Designing a minibinder for a probable glycine cleavage system H protein

The site on this probable glycine cleavage system H protein mixes charged side chains, nonpolar groups and exposed backbone across strands, loops and helical turns. A binder has to displace water from that uneven surface and make up for the interactions the water supplied. The candidate here is a helical minibinder of 83 residues.

Target sequence: MSRVPDNLYYTKSHEWFLIENGVATVGITDYAQHQLTDIVYVDFPKNGEHKNKGETLLTIESVKSAEDVYSPVTGEIIEINRDLESKPELINEDPYKNWLVKIRLSNDNFDGMSGEEYKKYIGE

Starting binder sequence: MNVDADLEALLREVLELHRAGRDEAEMLRALYSFLFRLAENGVSEAEMERVVDRFYAFAAEHGIPLDTEPEVRRHVRRLAARQ

Predicted starting complex, target first:
Amino acid sequence: MSRVPDNLYYTKSHEWFLIENGVATVGITDYAQHQLTDIVYVDFPKNGEHKNKGETLLTIESVKSAEDVYSPVTGEIIEINRDLESKPELINEDPYKNWLVKIRLSNDNFDGMSGEEYKKYIGE
Amino acid sequence: MNVDADLEALLREVLELHRAGRDEAEMLRALYSFLFRLAENGVSEAEMERVVDRFYAFAAEHGIPLDTEPEVRRHVRRLAARQ
């Protein structure tokens, strides 16, 4: 079954995020990477781009499909995980270690599920 | 960067992967990595499209079962739009 760490927030579109010192670290869940299968490319945004909550951050391409990743927060992208430019398969290996972007929050307006809520949502 | 010489090296790598029984994902990662490098070096969309043409023609010629060409071409368009 999918891993769901207890210390993260989760979205219905299968992003996880962690907020520390006004910065959100964002990735996709173990459930999402299983559904995608082998990931072959991450189409990263540029640092400095502003994203509203619910807006597309980036697209992940797998052997099976291309899926959008949506921002769980409103803010400015301040870092992308450049390891994934050359080794996108790291997301399949550990999606919680291999975060996608870091976003400096513009406000406190975010809404995420707990790990327990997310487990119930995905039926696990 | 010499696109033709580098493409020849990619095609040889893909054939070696195929002969070793490696999966489609590895071959596609090699192609995606190559296209990314082309885009970084300012290679035009038209030339990247020709690279994809040659890649899939090579796969067909050698019986390599790759059927994700529409996804790869959408990716080329995304790379070109970001230039």

All complexes described here are computer models, and the binding outcomes drawn from them are predictions, not measurements. Each trial makes one replacement in the binder and is compared with the baseline, the best design up to that point. The starting design cannot be placed on the target with confidence.

1. What does A20E, in the binder's first helix, do? Prediction: The modelled interaction stays about the same. A small methyl side chain gives way to an acid, but neither version has a reliable placement, so there are no contacts to compare. The starting design remains the baseline.

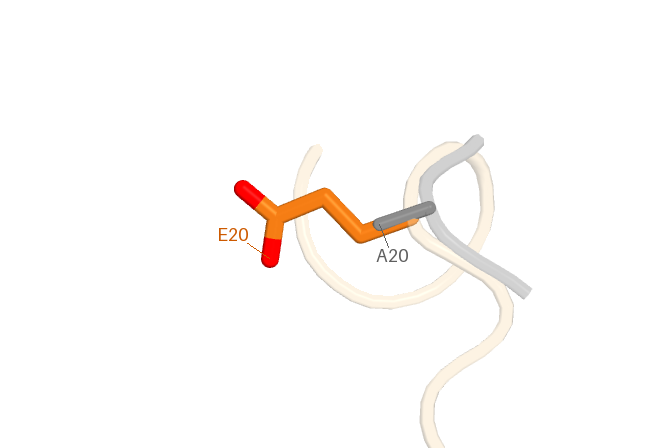
A20E, with no target residue near enough to draw; close-ups show the old side chain in gray, the new one in orange and target residues in blue. Only one of the repeated predictions is pictured each time, with dashes for its possible hydrogen bonds; the discussion ignores those that don't recur across predictions.

2. How does the binder respond to R29E in helix 2? Prediction: Its modelled interaction gets weaker. Reversing a positive charge could be unfavorable against an acidic target, though with both placements uncertain, no particular contact can be blamed. R29 stays.

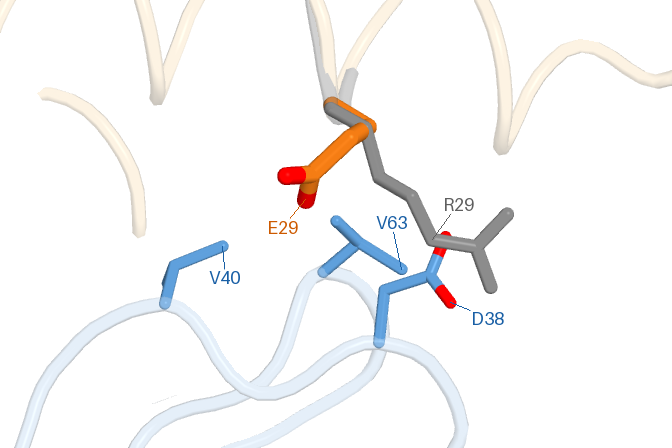
R29E with target D38, V40 and V63, the old binder laid onto the new pose.

3. What follows from Y32I, also in helix 2? Prediction: The computed interaction weakens, and Y32 is kept. Isoleucine preserves nonpolar bulk but has neither the ring nor the hydroxyl of tyrosine. Either loss might matter, but the models are too uncertain to say which.

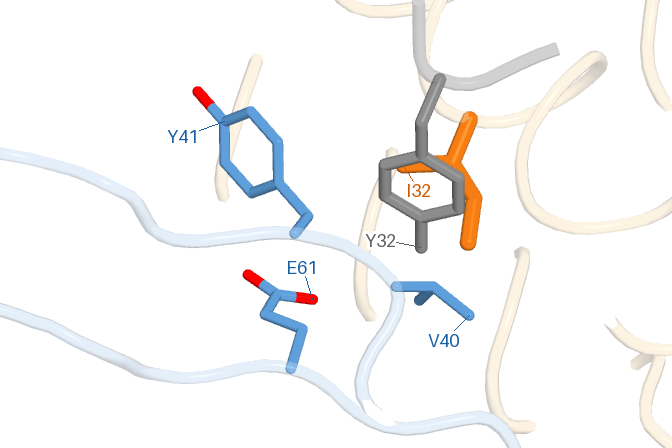
Y32I beside target V40, Y41 and E61.

4. Does A25S in helix 2 change anything? Prediction: The modelled interaction is weaker, so A25 stays. Serine adds a hydroxyl and generally favors a helix less than alanine does. These are only possible costs, since neither design docks in a dependable way.

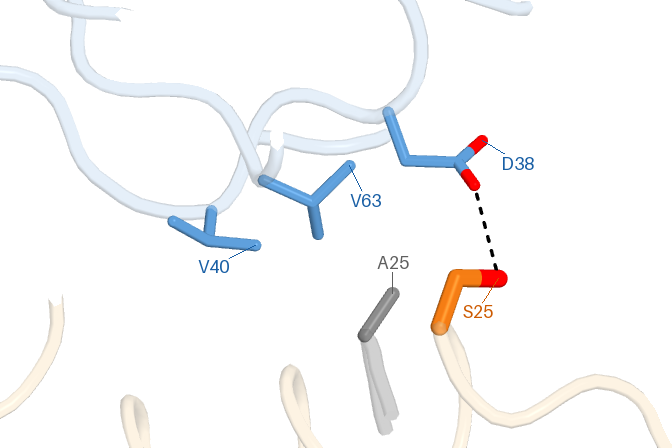
A25S with target D38, V40 and V63.

5. What is the effect of A59L in helix 3? Prediction: The modelled interaction is essentially unchanged. The larger nonpolar side chain seems to be tolerated, but the binder's position remains unresolved. The replacement is not carried forward.

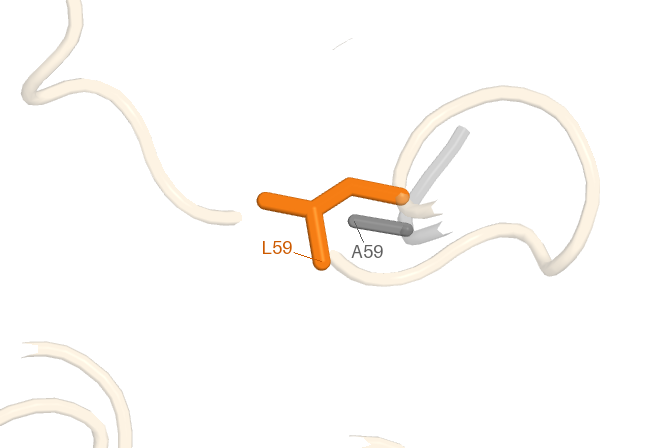
A59L, with no target residue close enough to be shown.

6. How does R78G in helix 4 fare? Prediction: It weakens the modelled interaction and is dropped. Glycine removes a long, positive side chain and tends to loosen helices. Without a trustworthy placement for either version, these effects cannot be separated.

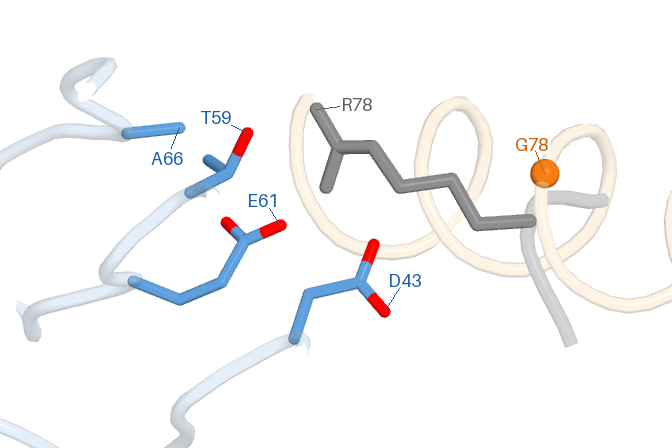
R78G with target D43, T59, E61 and A66.

7. What happens with L79K in helix 4? Prediction: The modelled interaction gets stronger. With leucine the binder has no settled position, whereas with lysine it docks in a defined way and K79 forms a salt bridge to target D43. A flexible side chain ending in a positive charge plausibly suits this acidic strand residue, to which leucine offers no polar partner. L79K becomes part of the baseline.

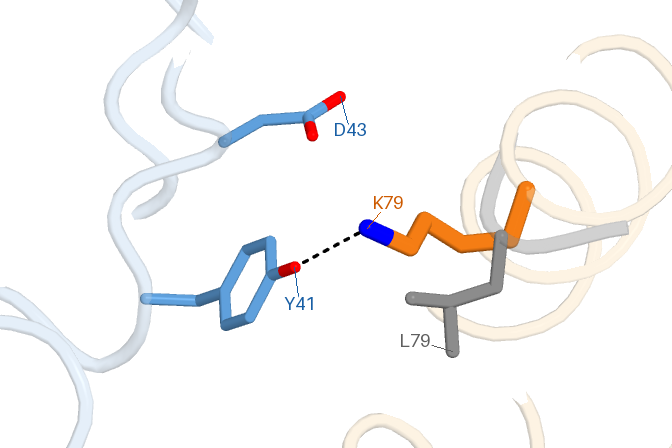
L79K beside target Y41 and D43.

8. With K79 in place, what does the neighboring R78Y do? Prediction: The computed interaction becomes much weaker. In the baseline, R78 forms salt bridges with target D43 and E61; with tyrosine, the binder can no longer be placed reliably. Both tiny glycine and bulky tyrosine fall short here, which suggests that the position needs a positive charge with reach. R78 is retained.

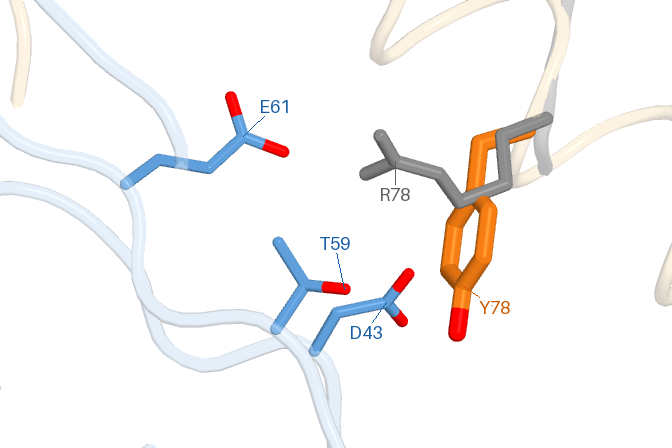
R78Y with target D43, T59 and E61, the variant laid onto the earlier design's pose.

9. What comes of R29V in helix 2? Prediction: The modelled interaction weakens sharply. Binder R29 makes a hydrogen bond to the backbone of target I39, lies against target V40, P88 and E89, and forms a salt bridge with that glutamate. Valine is short and has no polar group, which probably explains why the defined docking disappears. The baseline stands.

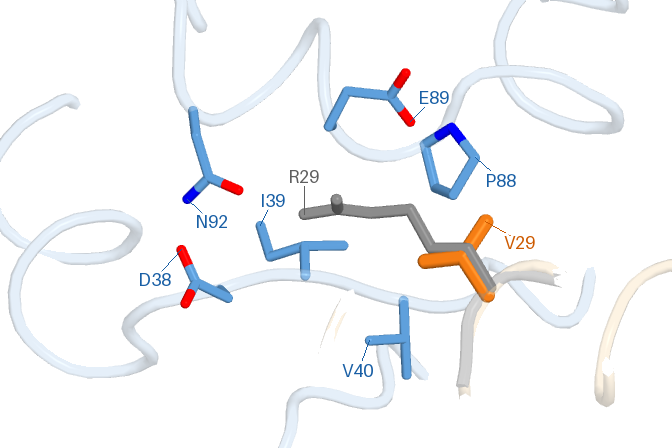
R29V with target I39, V40, P88 and E89, the variant overlaid on the earlier pose.

10. How does R29N compare with the baseline? Prediction: A far weaker modelled interaction results, and the replacement is discarded. The binder's placement again becomes uncertain. Asparagine can donate hydrogen bonds, but it is neutral and probably too short to span the target's I39 backbone and E89 as arginine does.

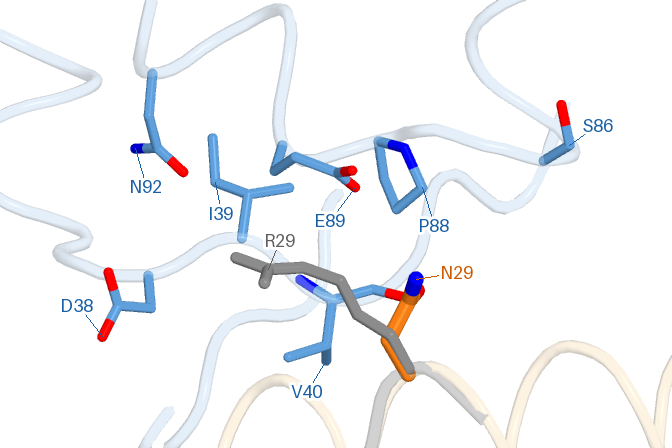
R29N with target I39, V40, P88 and E89, the variant superimposed on the earlier pose.

11. What does Y32M do in helix 2? Prediction: The computed interaction gets weaker. Binder Y32 rests against target V40, Y41 and E61 and makes a hydrogen bond to E61, while the methionine variant has no dependable placement. Together with Y32I, this suggests that nonpolar bulk cannot stand in for a flat ring with a polar tip. Y32 remains.

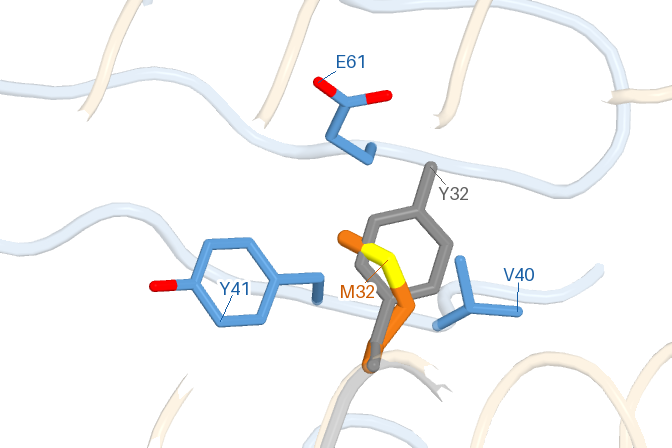
Y32M beside target V40, Y41 and E61.

12. What is the result of R74Y in helix 4? Prediction: The modelled interaction weakens, so R74 stays. This arginine has no consistent contact with the target, yet tyrosine leaves the docking uncertain. The contacts do not explain the result, although losing positive charge near an acidic protein may contribute.

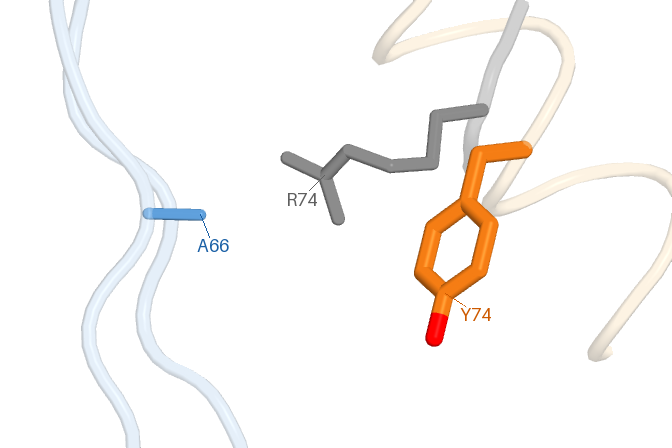
R74Y with target A66.

13. How does R29Y in helix 2 turn out? Prediction: The modelled interaction is much weaker, and R29 is kept. Tyrosine offers size and a hydrogen bond donor, but cannot reproduce arginine's salt bridge to target E89, and no reliable complex emerges. With acidic, branched, amide and aromatic replacements all losing ground, arginine's combination of length, charge and hydrogen bonding appears to be what counts.

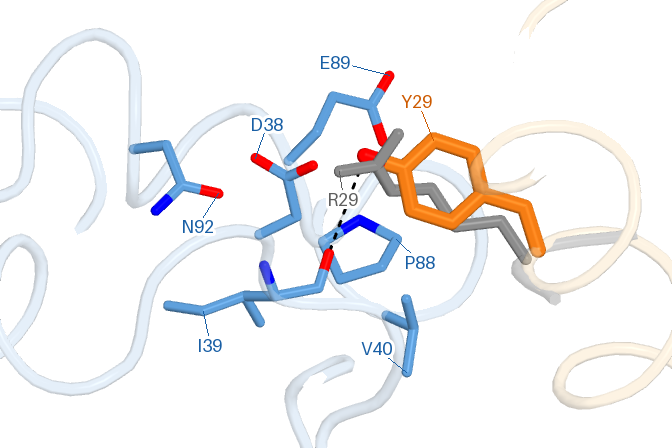
R29Y with target I39, V40, P88 and E89.

14. What follows from F36L in helix 2? Prediction: The modelled interaction holds about level. Binder F36 sits against target Y41, whereas leucine only grazes it, and the salt bridge from binder R78 to target D43 is also lost. Those changes seem to cost little in this baseline, but nothing is gained and F36 stays.

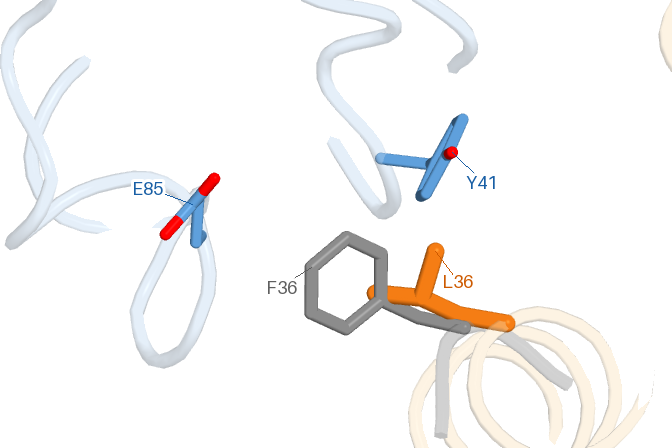
F36L beside target Y41 and E85.

15. Does D67Q, in a binder loop, make a difference? Prediction: There is no appreciable change in the computed interaction. Neither aspartate nor glutamine keeps up a contact with the target, so removing a negative charge here apparently matters little. The baseline keeps D67.

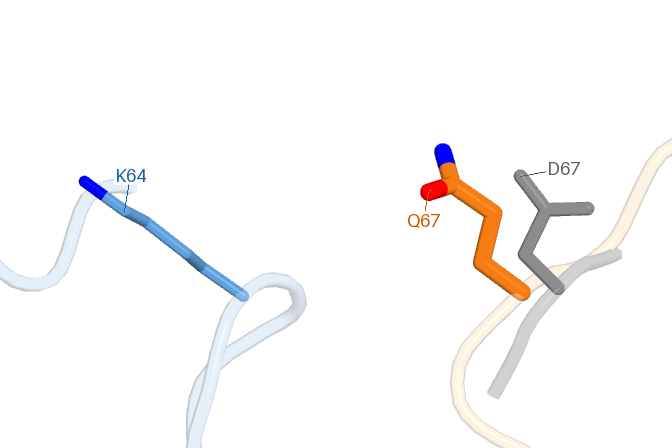
D67Q with target K64.

16. What does K79H do in helix 4? Prediction: It makes the modelled interaction weaker. Histidine lies against target Y41 and D43 but lacks lysine's salt bridge to D43. Elsewhere, binder L28 loses contact with target V40, binder Y32 loses its hydrogen bond to target E61, and binder R78 loses its salt bridge to target D43. Histidine is mostly neutral and leucine is uncharged, so lysine's advantage over both probably lies in its charge. K79 is retained.

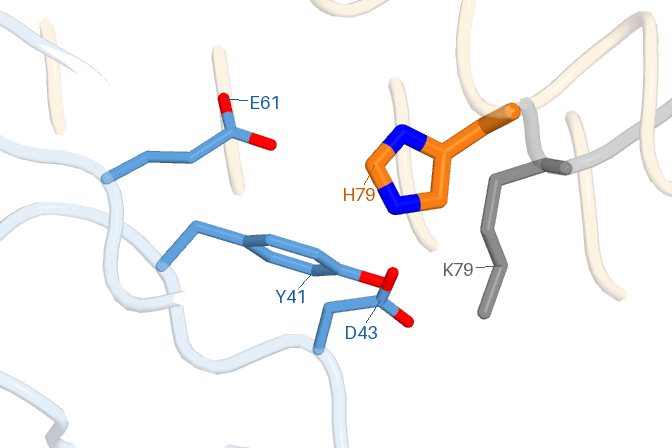
K79H with target Y41, D43 and E61.

17. How does E71Q in helix 4 fare? Prediction: The modelled interaction gets much stronger. Binder E71 only brushes target E61, S65 and A66. Glutamine makes hydrogen bonds to target E61 and to the backbone of target S62 and S65, and nestles against S65. The side chains are similar in size, so the likely gain comes from exchanging a repelling charge for an amide that both donates and accepts hydrogen bonds. Although binder R78 loses its salt bridge to target D43, E71Q joins L79K in the baseline.

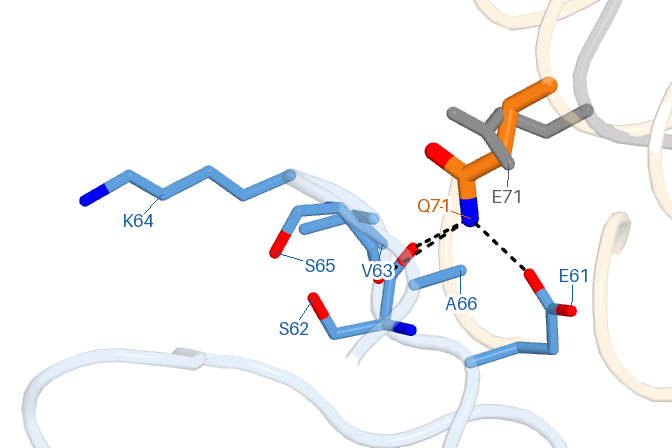
E71Q with the target stretch from E61 to A66.

18. On this baseline, what is the effect of F36I in helix 2? Prediction: The computed interaction becomes far weaker. Isoleucine still contacts target Y41, as phenylalanine does, but binder Q71 loses its hydrogen bond to target E61. Branching next to the backbone may shift how the helices sit. Leucine branches farther out and is tolerated in trial 14, though that baseline lacks Q71, so shape is not the only difference. F36 stays.

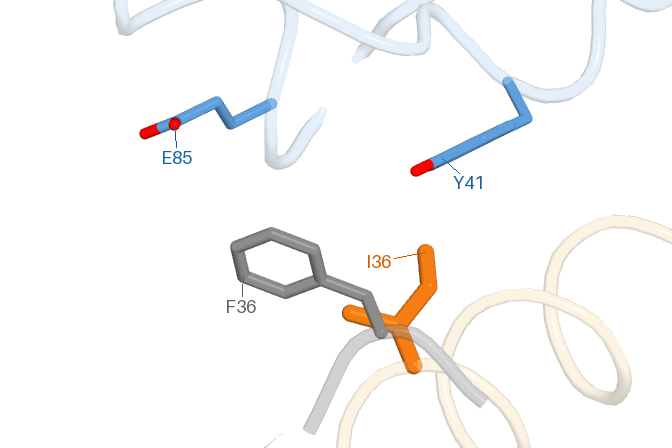
F36I beside target Y41 and E85.

19. What does R29V do now that the binder carries Q71? Prediction: Once more the modelled interaction is much weaker. Arginine still links the target's I39 backbone with V40, P88 and E89, and valine leaves the binder without a clear placement. The hydrogen bonds from helix 4 apparently cannot make up for this loss in helix 2, and R29 is kept.

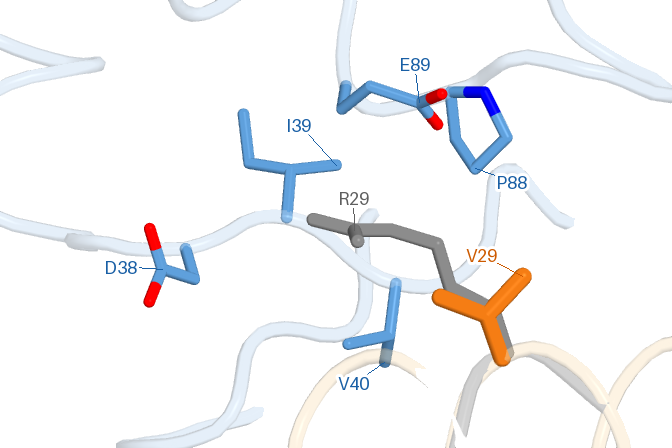
R29V with target I39, V40, P88 and E89, the variant laid onto the earlier design's pose.

The best design overall carries L79K and E71Q. Its modelled interaction is far stronger than that of the starting design, and its interface is predicted with confidence.

Final binder sequence: MNVDADLEALLREVLELHRAGRDEAEMLRALYSFLFRLAENGVSEAEMERVVDRFYAFAAEHGIPLDTEPQVRRHVRRKAARQ

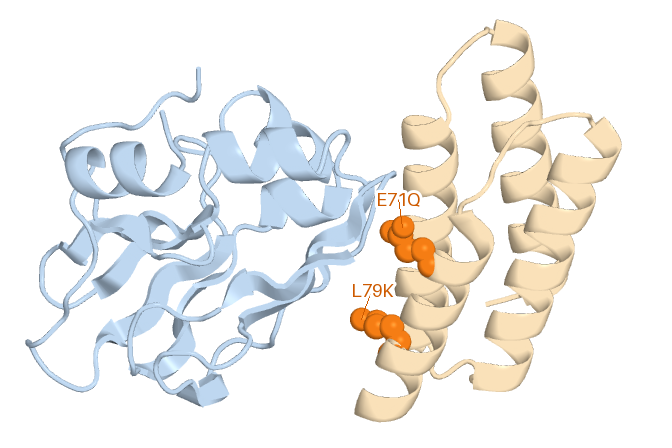
The whole final complex, with the target in pale blue, the binder in pale orange and the side chains changed by L79K and E71Q as orange spheres.

The predictions favor a binder that meets this target with helices 2 and 4. On helix 2, they favor arginine at 29, reaching the target's I39 backbone and E89, and tyrosine at 32, covering target V40 and Y41 while bonding to E61. Phenylalanine at 36 lies against target Y41. Binder A25 sits against target D38, and binder L28, which is never varied, covers target V40 and V63.

On helix 4, they favor a neutral amide at 71 for target E61 and the adjoining loop backbone, followed by long, positive side chains: R78 for target E61 and K79 for target D43. Binder R82 also pairs with target D43, and binder H75 rests on target Y41, though neither position is tested.

The predictions argue against an acid at 29 or 71, against giving up the positive residues at 29, 74, 78 or 79, and against serine at 25, isoleucine or methionine at 32, and isoleucine at 36. Removing an acid that makes no steady contact, as at 67, brings no predicted benefit. What the models reward is charge and hydrogen bonding aimed at specific partners around the target's V40 and Y41 patch.